Nanobody mutations against a molybdopterin synthase sulfur carrier subunit

The target was the molybdopterin synthase sulfur carrier subunit from Chitinophaga.

Target sequence: MPLTILCFGPVATITQQPRFEWPHAQDTASLQAALETRYPALQHTTYRMAVNKCLHNGVQSLEDGAEIALLPPFSGG

Starting nanobody, numbered sequentially along the chain: EVQLVESGGGLVQAGGSLRLFCAASGFSLENDIIAWLRQAPGKRREWVALIADRVNTFYADSVKDRFTISRDNAKNTVSLQMNSLKPEDTAIYFCARGWGFEADLWGQGTQVTVSS

In silico complex, binder last:
């Protein structure tokens, strides 16, 4: 099952989509690298990843169909 | 002056509940990312819960299913309902505009003490 990516604030502006599907990625580090390759502007944007509505310190393995939220430091601005 | 002010802290027995409030003055909380963080004695400040917009909320693993963050735009507040409290939840709780480490506005904190 593909991953679901949710984008908030400036991240949504960069991806031009508040929600989209992404092929499988092994973990959050691999996903981040792949997303930043597809959307280079993310490399200059501060954001964190939440997996299935939970934030963890460090790299997390990703299950099939996981929901990943890309959270900027604050909305608007 | 732009401020966040926490309230609702106190002493509670393990298994009990407490509700914290974060009130904004000088600006509207509407649609801002608002987070709760906590710092226990001798530990680093850690992220607890965050509300990203009107409906999307996120939690640390340690508090998932026990704590609920919510926004009241009419009162210009964000609250943290804390249920099934444990002694390890004892900390000073801070609200912040923005994401933990990159927040641009912080409250002064409210003490929560959970006794066994």
């Amino acid at each position: 099952m593909p991953l679901t990516i949710l984008c908030f604030g400036p991240v949504a502006t960069i991806t031009q989509q508040p929600r989209f599907e992404w092929p499988h990625a092994q973990d959050t580090a691999s996903l981040q690298a792949a997303l930043e390759t597809r959307y280079p502007a993310l490399q200059h944007t501060t954001y964190r990843m939440a997996v299935n509505k939970c934030l963890h310190n460090g790299v997390q393995s990703l299950e099939d169909g996981a929901e990943i939220a890309l959270l900027p430091p604050f909305s608007g601005g | 002056e732009v401020q966040l002010v926490e309230s609702g802290g106190g002493l509670v027995q393990a298994g009990g509940s407490l509700r914290l409030f974060c009130a904004a003055s000088g600006f509207s909380l509407e649609n801002d990312i608002i987070a709760w963080l906590r710092q226990a004695p001798g530990k680093r400040r850690e992220w607890v819960a965050l509300i990203a917009d009107r409906v999307n909320t996120f939690y640390a693993d340690s508090v998932k299913d026990r704590f609920t963050i919510s926004r009241d735009n009419a009162k210009n507040t964000v609250s943290l309902q804390m249920n099934s409290l444990k002694p390890e939840d004892t900390a000073i709780y801070f609200c912040a505009r923005g994401w933990g480490f990159e927040a641009d506005l912080w409250g002064q904190g409210t003490q929560v003490t959970v006794s066994s």

Every structure and binding outcome described here was computed, not measured.

The first mutant, I33F+F58V, changed CDR1 Ile33, which lay against target Pro72 and Phe74, and CDR2 Phe58, which contacted target Phe8, Ala50, Lys53, Ala69 and Leu71. There was reason to expect weaker binding than with the starting baseline. No reliable pose emerged. Valine may have underfilled the ring's site, but neither mutation was tested alone.

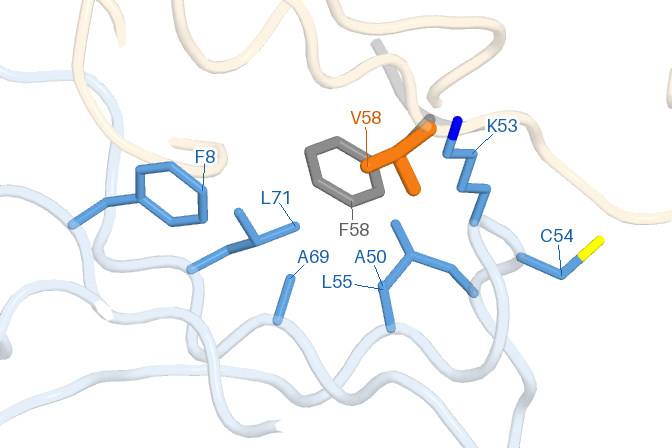
F58V, with the old side chain gray and the new one orange, beside target Phe8, Ala50, Lys53, Ala69 and Leu71 in blue. The close-ups each come from a single predicted structure, whose polar contacts are dashed; some don't hold up in repeat predictions, and the text doesn't count them.

E102Y replaced a CDR3 glutamate that grazed target Pro73. The predicted grip was looser than before. The mutant could not be placed confidently, and so slight a contact did not explain the loss.

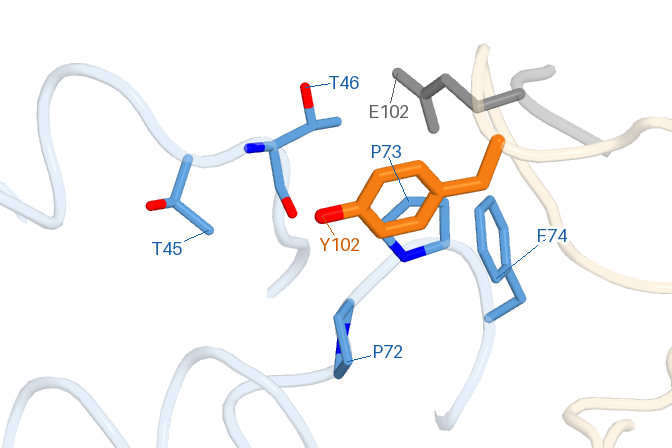
E102Y overlaid on the baseline pose, near target Thr46, Pro72, Pro73 and Phe74.

D53V changed a CDR2 aspartate at the edge of target Phe8. Computed affinity declined. The binding geometry became uncertain, possibly because the aspartate had helped shape its loop.

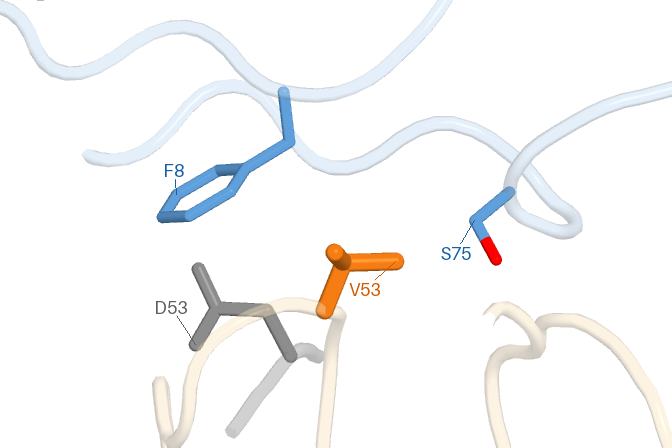
D53V overlaid on the baseline pose, with target Phe8 and Ser75.

T57S removed a methyl group from a CDR2 residue that brushed target Lys53. Binding was expected to be stronger, and this mutant became the baseline. Serine kept the same marginal contact, leaving the gain unexplained.

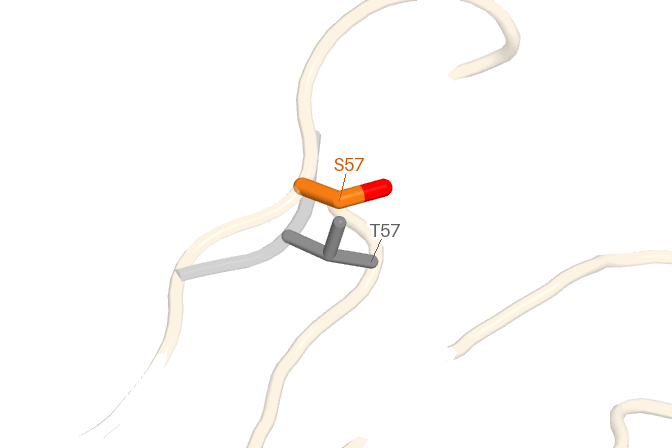
T57S, with no target residue close enough to draw.

A52L enlarged a CDR2 alanine resting on target Phe8. The modelled grip was far looser. No dependable pose was found, suggesting that leucine was too bulky here.

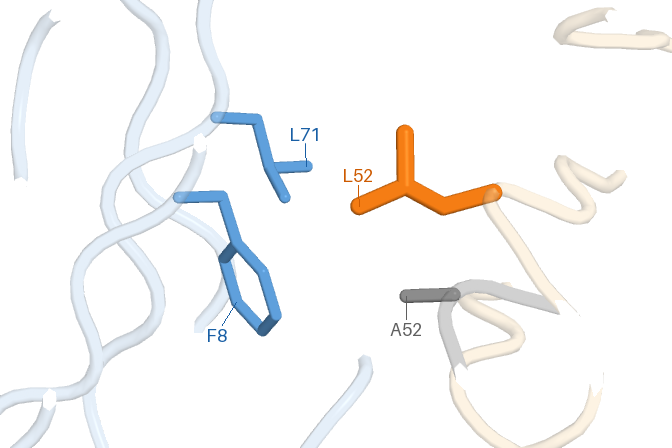
A52L beside target Phe8 and Leu71.

G98L+F101W changed two CDR3 residues: Gly98 had no stable target contact, and Phe101 only skimmed target Pro73. Predicted affinity improved, and both mutations entered the baseline. The pose shifted, with Leu98 meeting target Pro72 and Phe74 while binder Trp99 left Pro72. Trp101 lay against target Phe8, Gly9, Pro10, Val11, Leu71, Pro72 and Pro73 and hydrogen-bonded to the backbone of target Thr46. Covering more of this nonpolar surface probably helped, though the two contributions were not separated.

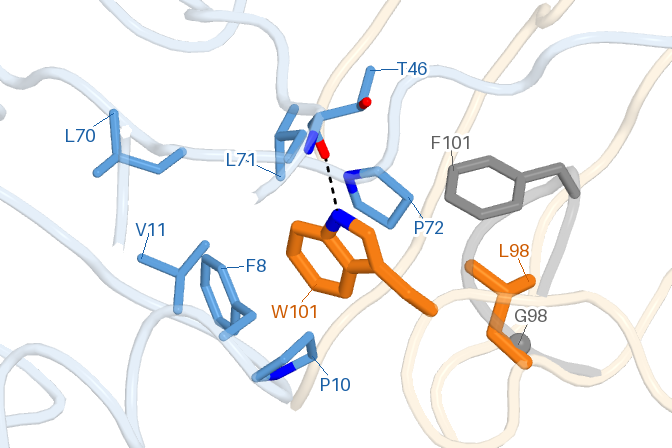
G98L+F101W, with the old binder overlaid on the new pose, near target Phe8, Pro10, Val11, Thr46, Leu71 and Pro72.

A52V put a branched side chain in place of the alanine on target Phe8. The prediction was for weaker binding. Valine still contacted Phe8, so the contacts offered no clear cause; its shape may have fitted this particular baseline poorly.

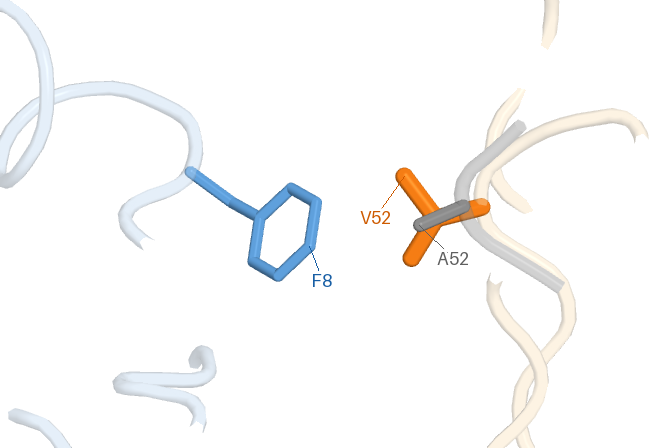
A52V beside target Phe8.

I33R introduced a charge in CDR1, where isoleucine now scarcely reached target Phe8. The computed grip was tighter, and the mutation was kept. Arg33 made no lasting target contact. Binder Trp101 gained target Phe74 while losing Gly9 and Pro10, binder Trp106 gained target Gly76, and binder Leu98 lost target Pro72. The benefit therefore seemed indirect.

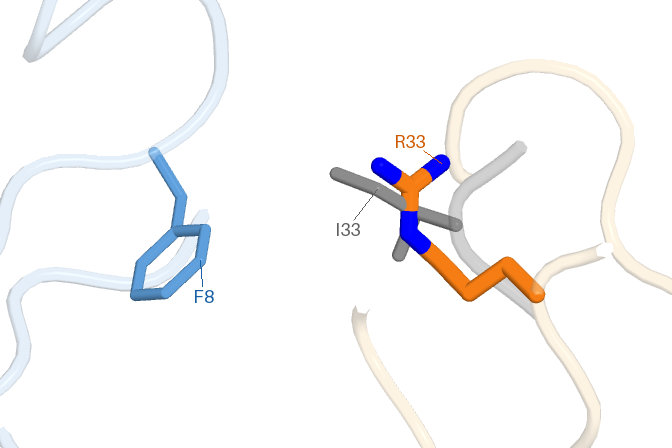
I33R near target Phe8.

W101M replaced the CDR3 tryptophan lying on target Phe8, Leu71, Pro72 and Phe74. Predicted affinity declined sharply. The complex had no trustworthy pose, perhaps because a thin, flexible methionine could not stand in for the broad indole ring.

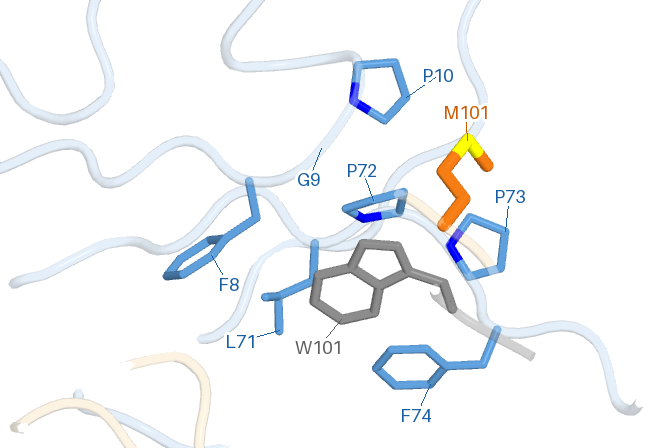
W101M among target Phe8, Gly9, Leu71, Pro72 and Phe74.

N31G removed a CDR1 side chain with no consistent target contact. Binding was expected to be about as strong as before, and the baseline stayed unchanged. Glycine did not engage the target either, as suited a position outside the interface.

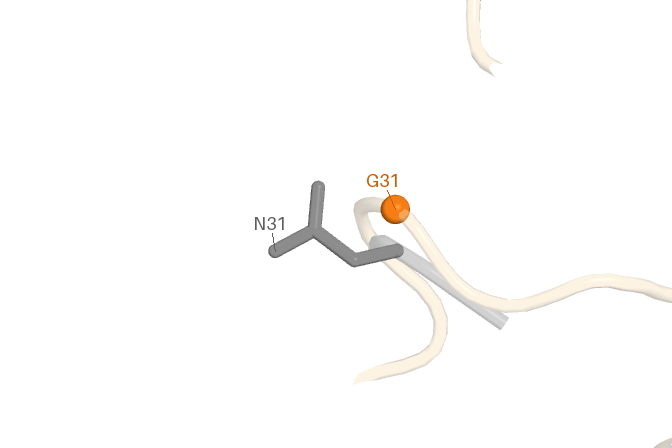
N31G, with no target residue within drawing range.

E30S changed the neighboring CDR1 glutamate, also without a stable contact. The modelled grip was hardly tighter or looser, and the mutation was not kept. Serine likewise stayed clear of the target, so the charge apparently mattered little.

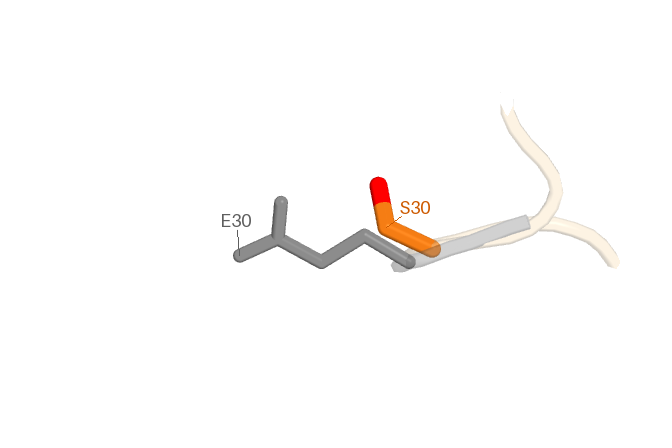
E30S, with no target residue near enough to show.

A52V+W99P changed CDR2 Ala52, by now only grazing target Phe8, and CDR3 Trp99, which had no persistent contact. Computed affinity improved, and the pair joined the baseline. Val52 settled against Phe8, while Pro99 stayed off the target. Binder Trp101 regained target Gly9, and binder Asp61 lost its packing against target His56. Since A52V alone had been unfavorable earlier, proline may have helped by stiffening CDR3, or the intervening I33R may have made room for valine.

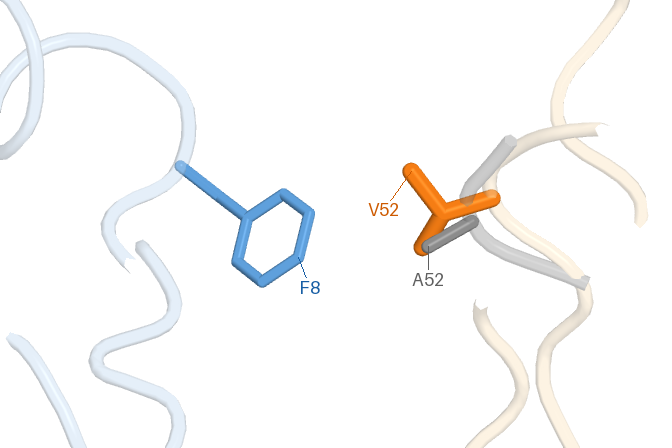
A52V from the A52V+W99P mutant, beside target Phe8.

A103I enlarged a CDR3 alanine that just reached target Ser75. There was reason to expect weaker binding. Isoleucine contacted target Gly76, but the small, polar chain end probably offered little to a bulky hydrophobic group.

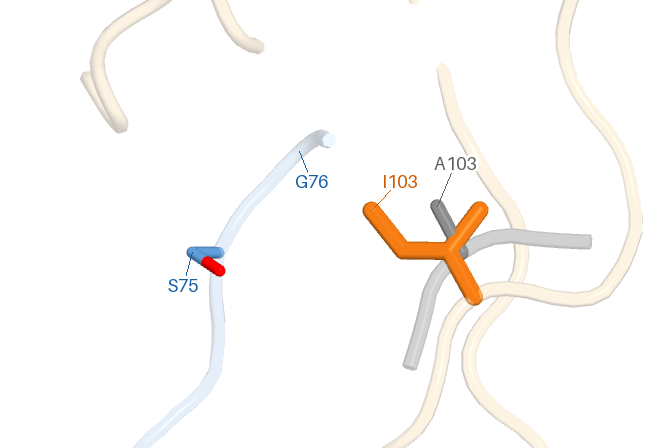
A103I near target Ser75 and Gly76.

Y59Q+W101M changed CDR2 Tyr59, whose backbone hydrogen-bonded to those of target Lys53 and Leu55, and CDR3 Trp101, which covered target Phe8, Gly9, Leu71 and Pro72. The predicted grip was much looser. No pose could be assigned with confidence. W101M had already been costly alone, so the effect of Y59Q remained unknown.

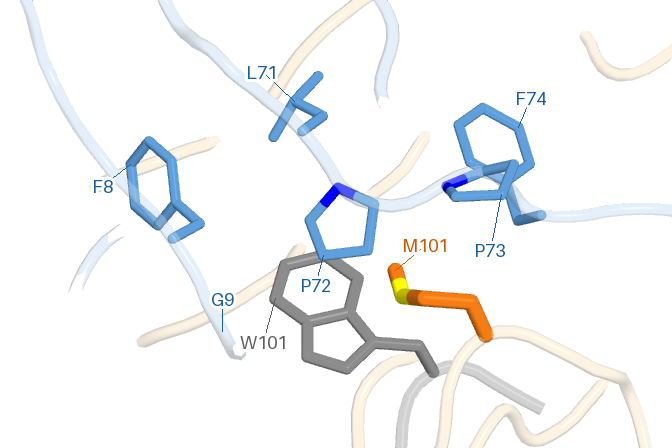
W101M from the Y59Q+W101M mutant, among target Phe8, Gly9, Leu71 and Pro72.

N56L+S57T replaced CDR2 Asn56, which leaned on target Phe8, and restored threonine where Ser57 brushed target Lys53. Modelled affinity fell steeply. Both positions kept their contacts, but binder Trp101 lost target Gly9. Undoing the favorable T57S probably contributed, while the leucine's share was unclear.

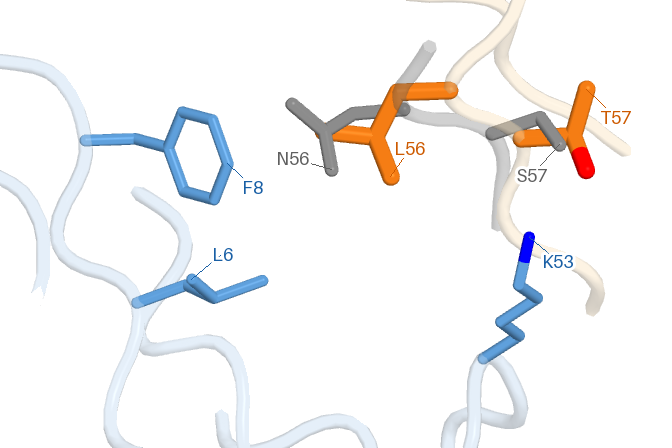
N56L+S57T near target Leu6, Phe8 and Lys53.

W101R put a charged side chain in place of the ring on target Phe8, Gly9, Leu71 and Pro72. Binding was expected to be far weaker. Arg101 instead lay along target Pro73 and Phe74 and made a backbone-to-backbone hydrogen bond with Ser75. Binder Arg33 also hydrogen-bonded to the backbones of target Pro72 and Pro73. These polar contacts apparently could not repay the lost aromatic packing.

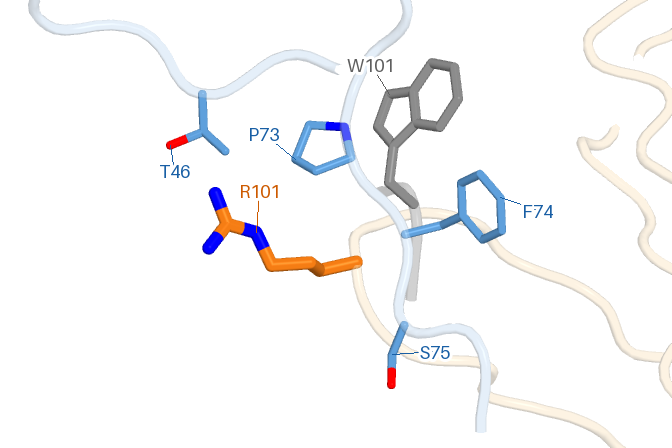
W101R, with the old binder overlaid on the new pose, near target Thr46, Pro73, Phe74 and Ser75.

F58W enlarged the CDR2 ring seated among target Phe8, Ala50, Lys53, Ala69 and Leu71. The computed grip was far looser. Tryptophan touched the same residues, while binder Trp101 lost target Gly9, hinting that the larger ring disturbed the neighboring fit.

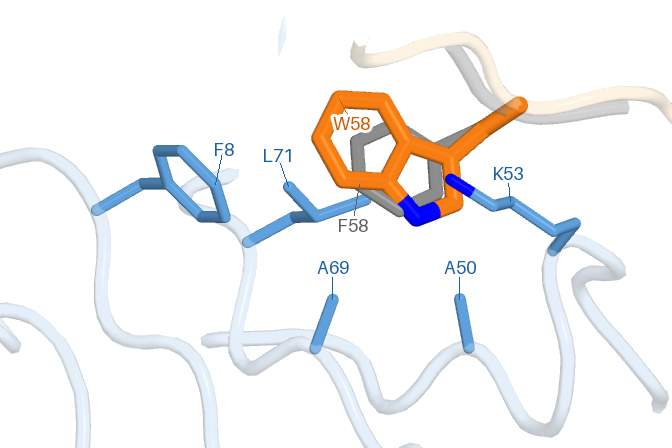
F58W among target Phe8, Ala50, Lys53, Ala69 and Leu71.

A103Q placed a longer, polar side chain where the CDR3 alanine skimmed target Ser75. Predicted affinity dropped greatly. Gln103 contacted Ser75 and hydrogen-bonded to its backbone, and binder Arg45 reached target Gly76. The added contacts did not explain the drop, though restraining a flexible chain end may have carried a cost.

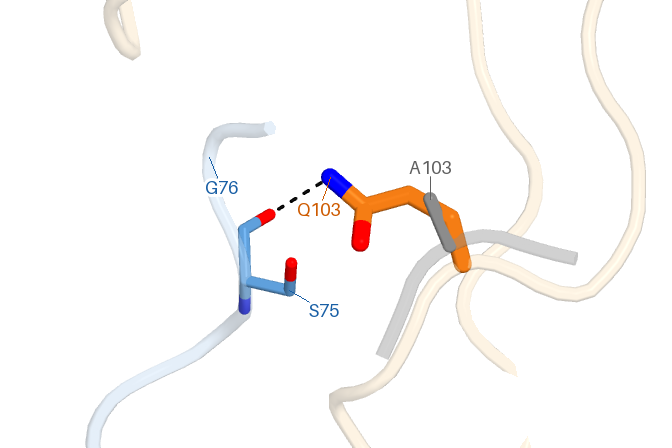
A103Q near target Ser75 and Gly76.

The best design carried I33R+A52V+T57S+G98L+W99P+F101W. It had a confidently modelled interface and was predicted to bind far better than the starting nanobody.

Final sequence: EVQLVESGGGLVQAGGSLRLFCAASGFSLENDRIAWLRQAPGKRREWVALIVDRVNSFYADSVKDRFTISRDNAKNTVSLQMNSLKPEDTAIYFCARLPGWEADLWGQGTQVTVSS

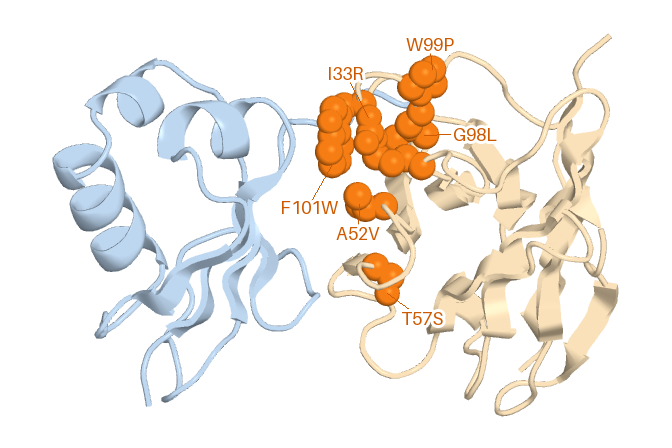
The final complex, with the target pale blue, the binder pale orange and the mutated side chains as orange spheres.

The predictions favored well-fitted nonpolar side chains around target Phe8, Leu71, Pro72 and Phe74. Two binder rings were central: Phe58 on the target's strands and Trp101 reaching the adjoining loops. Binder Val52 and Asn56 also met target Phe8, and binder Leu98 covered target Phe74. The backbone of binder Tyr59 paired with target Lys53 and Leu55. From the framework, Trp47 lay on target Leu55 and Phe74, Leu37 on target Gly76, and Asp61 and Lys64 on target Cys54, with Asp61 also hydrogen-bonding to target His56.

Elsewhere in the binder, the predictions preferred Ser57 and Arg33 despite little direct contact, and favored Val52 only in the later baseline together with Pro99. They argued against methionine or arginine at 101, tryptophan at 58, leucine at 52, valine at 53, tyrosine at 102, and enlarging Ala103 toward the target's tail, even when that added contacts.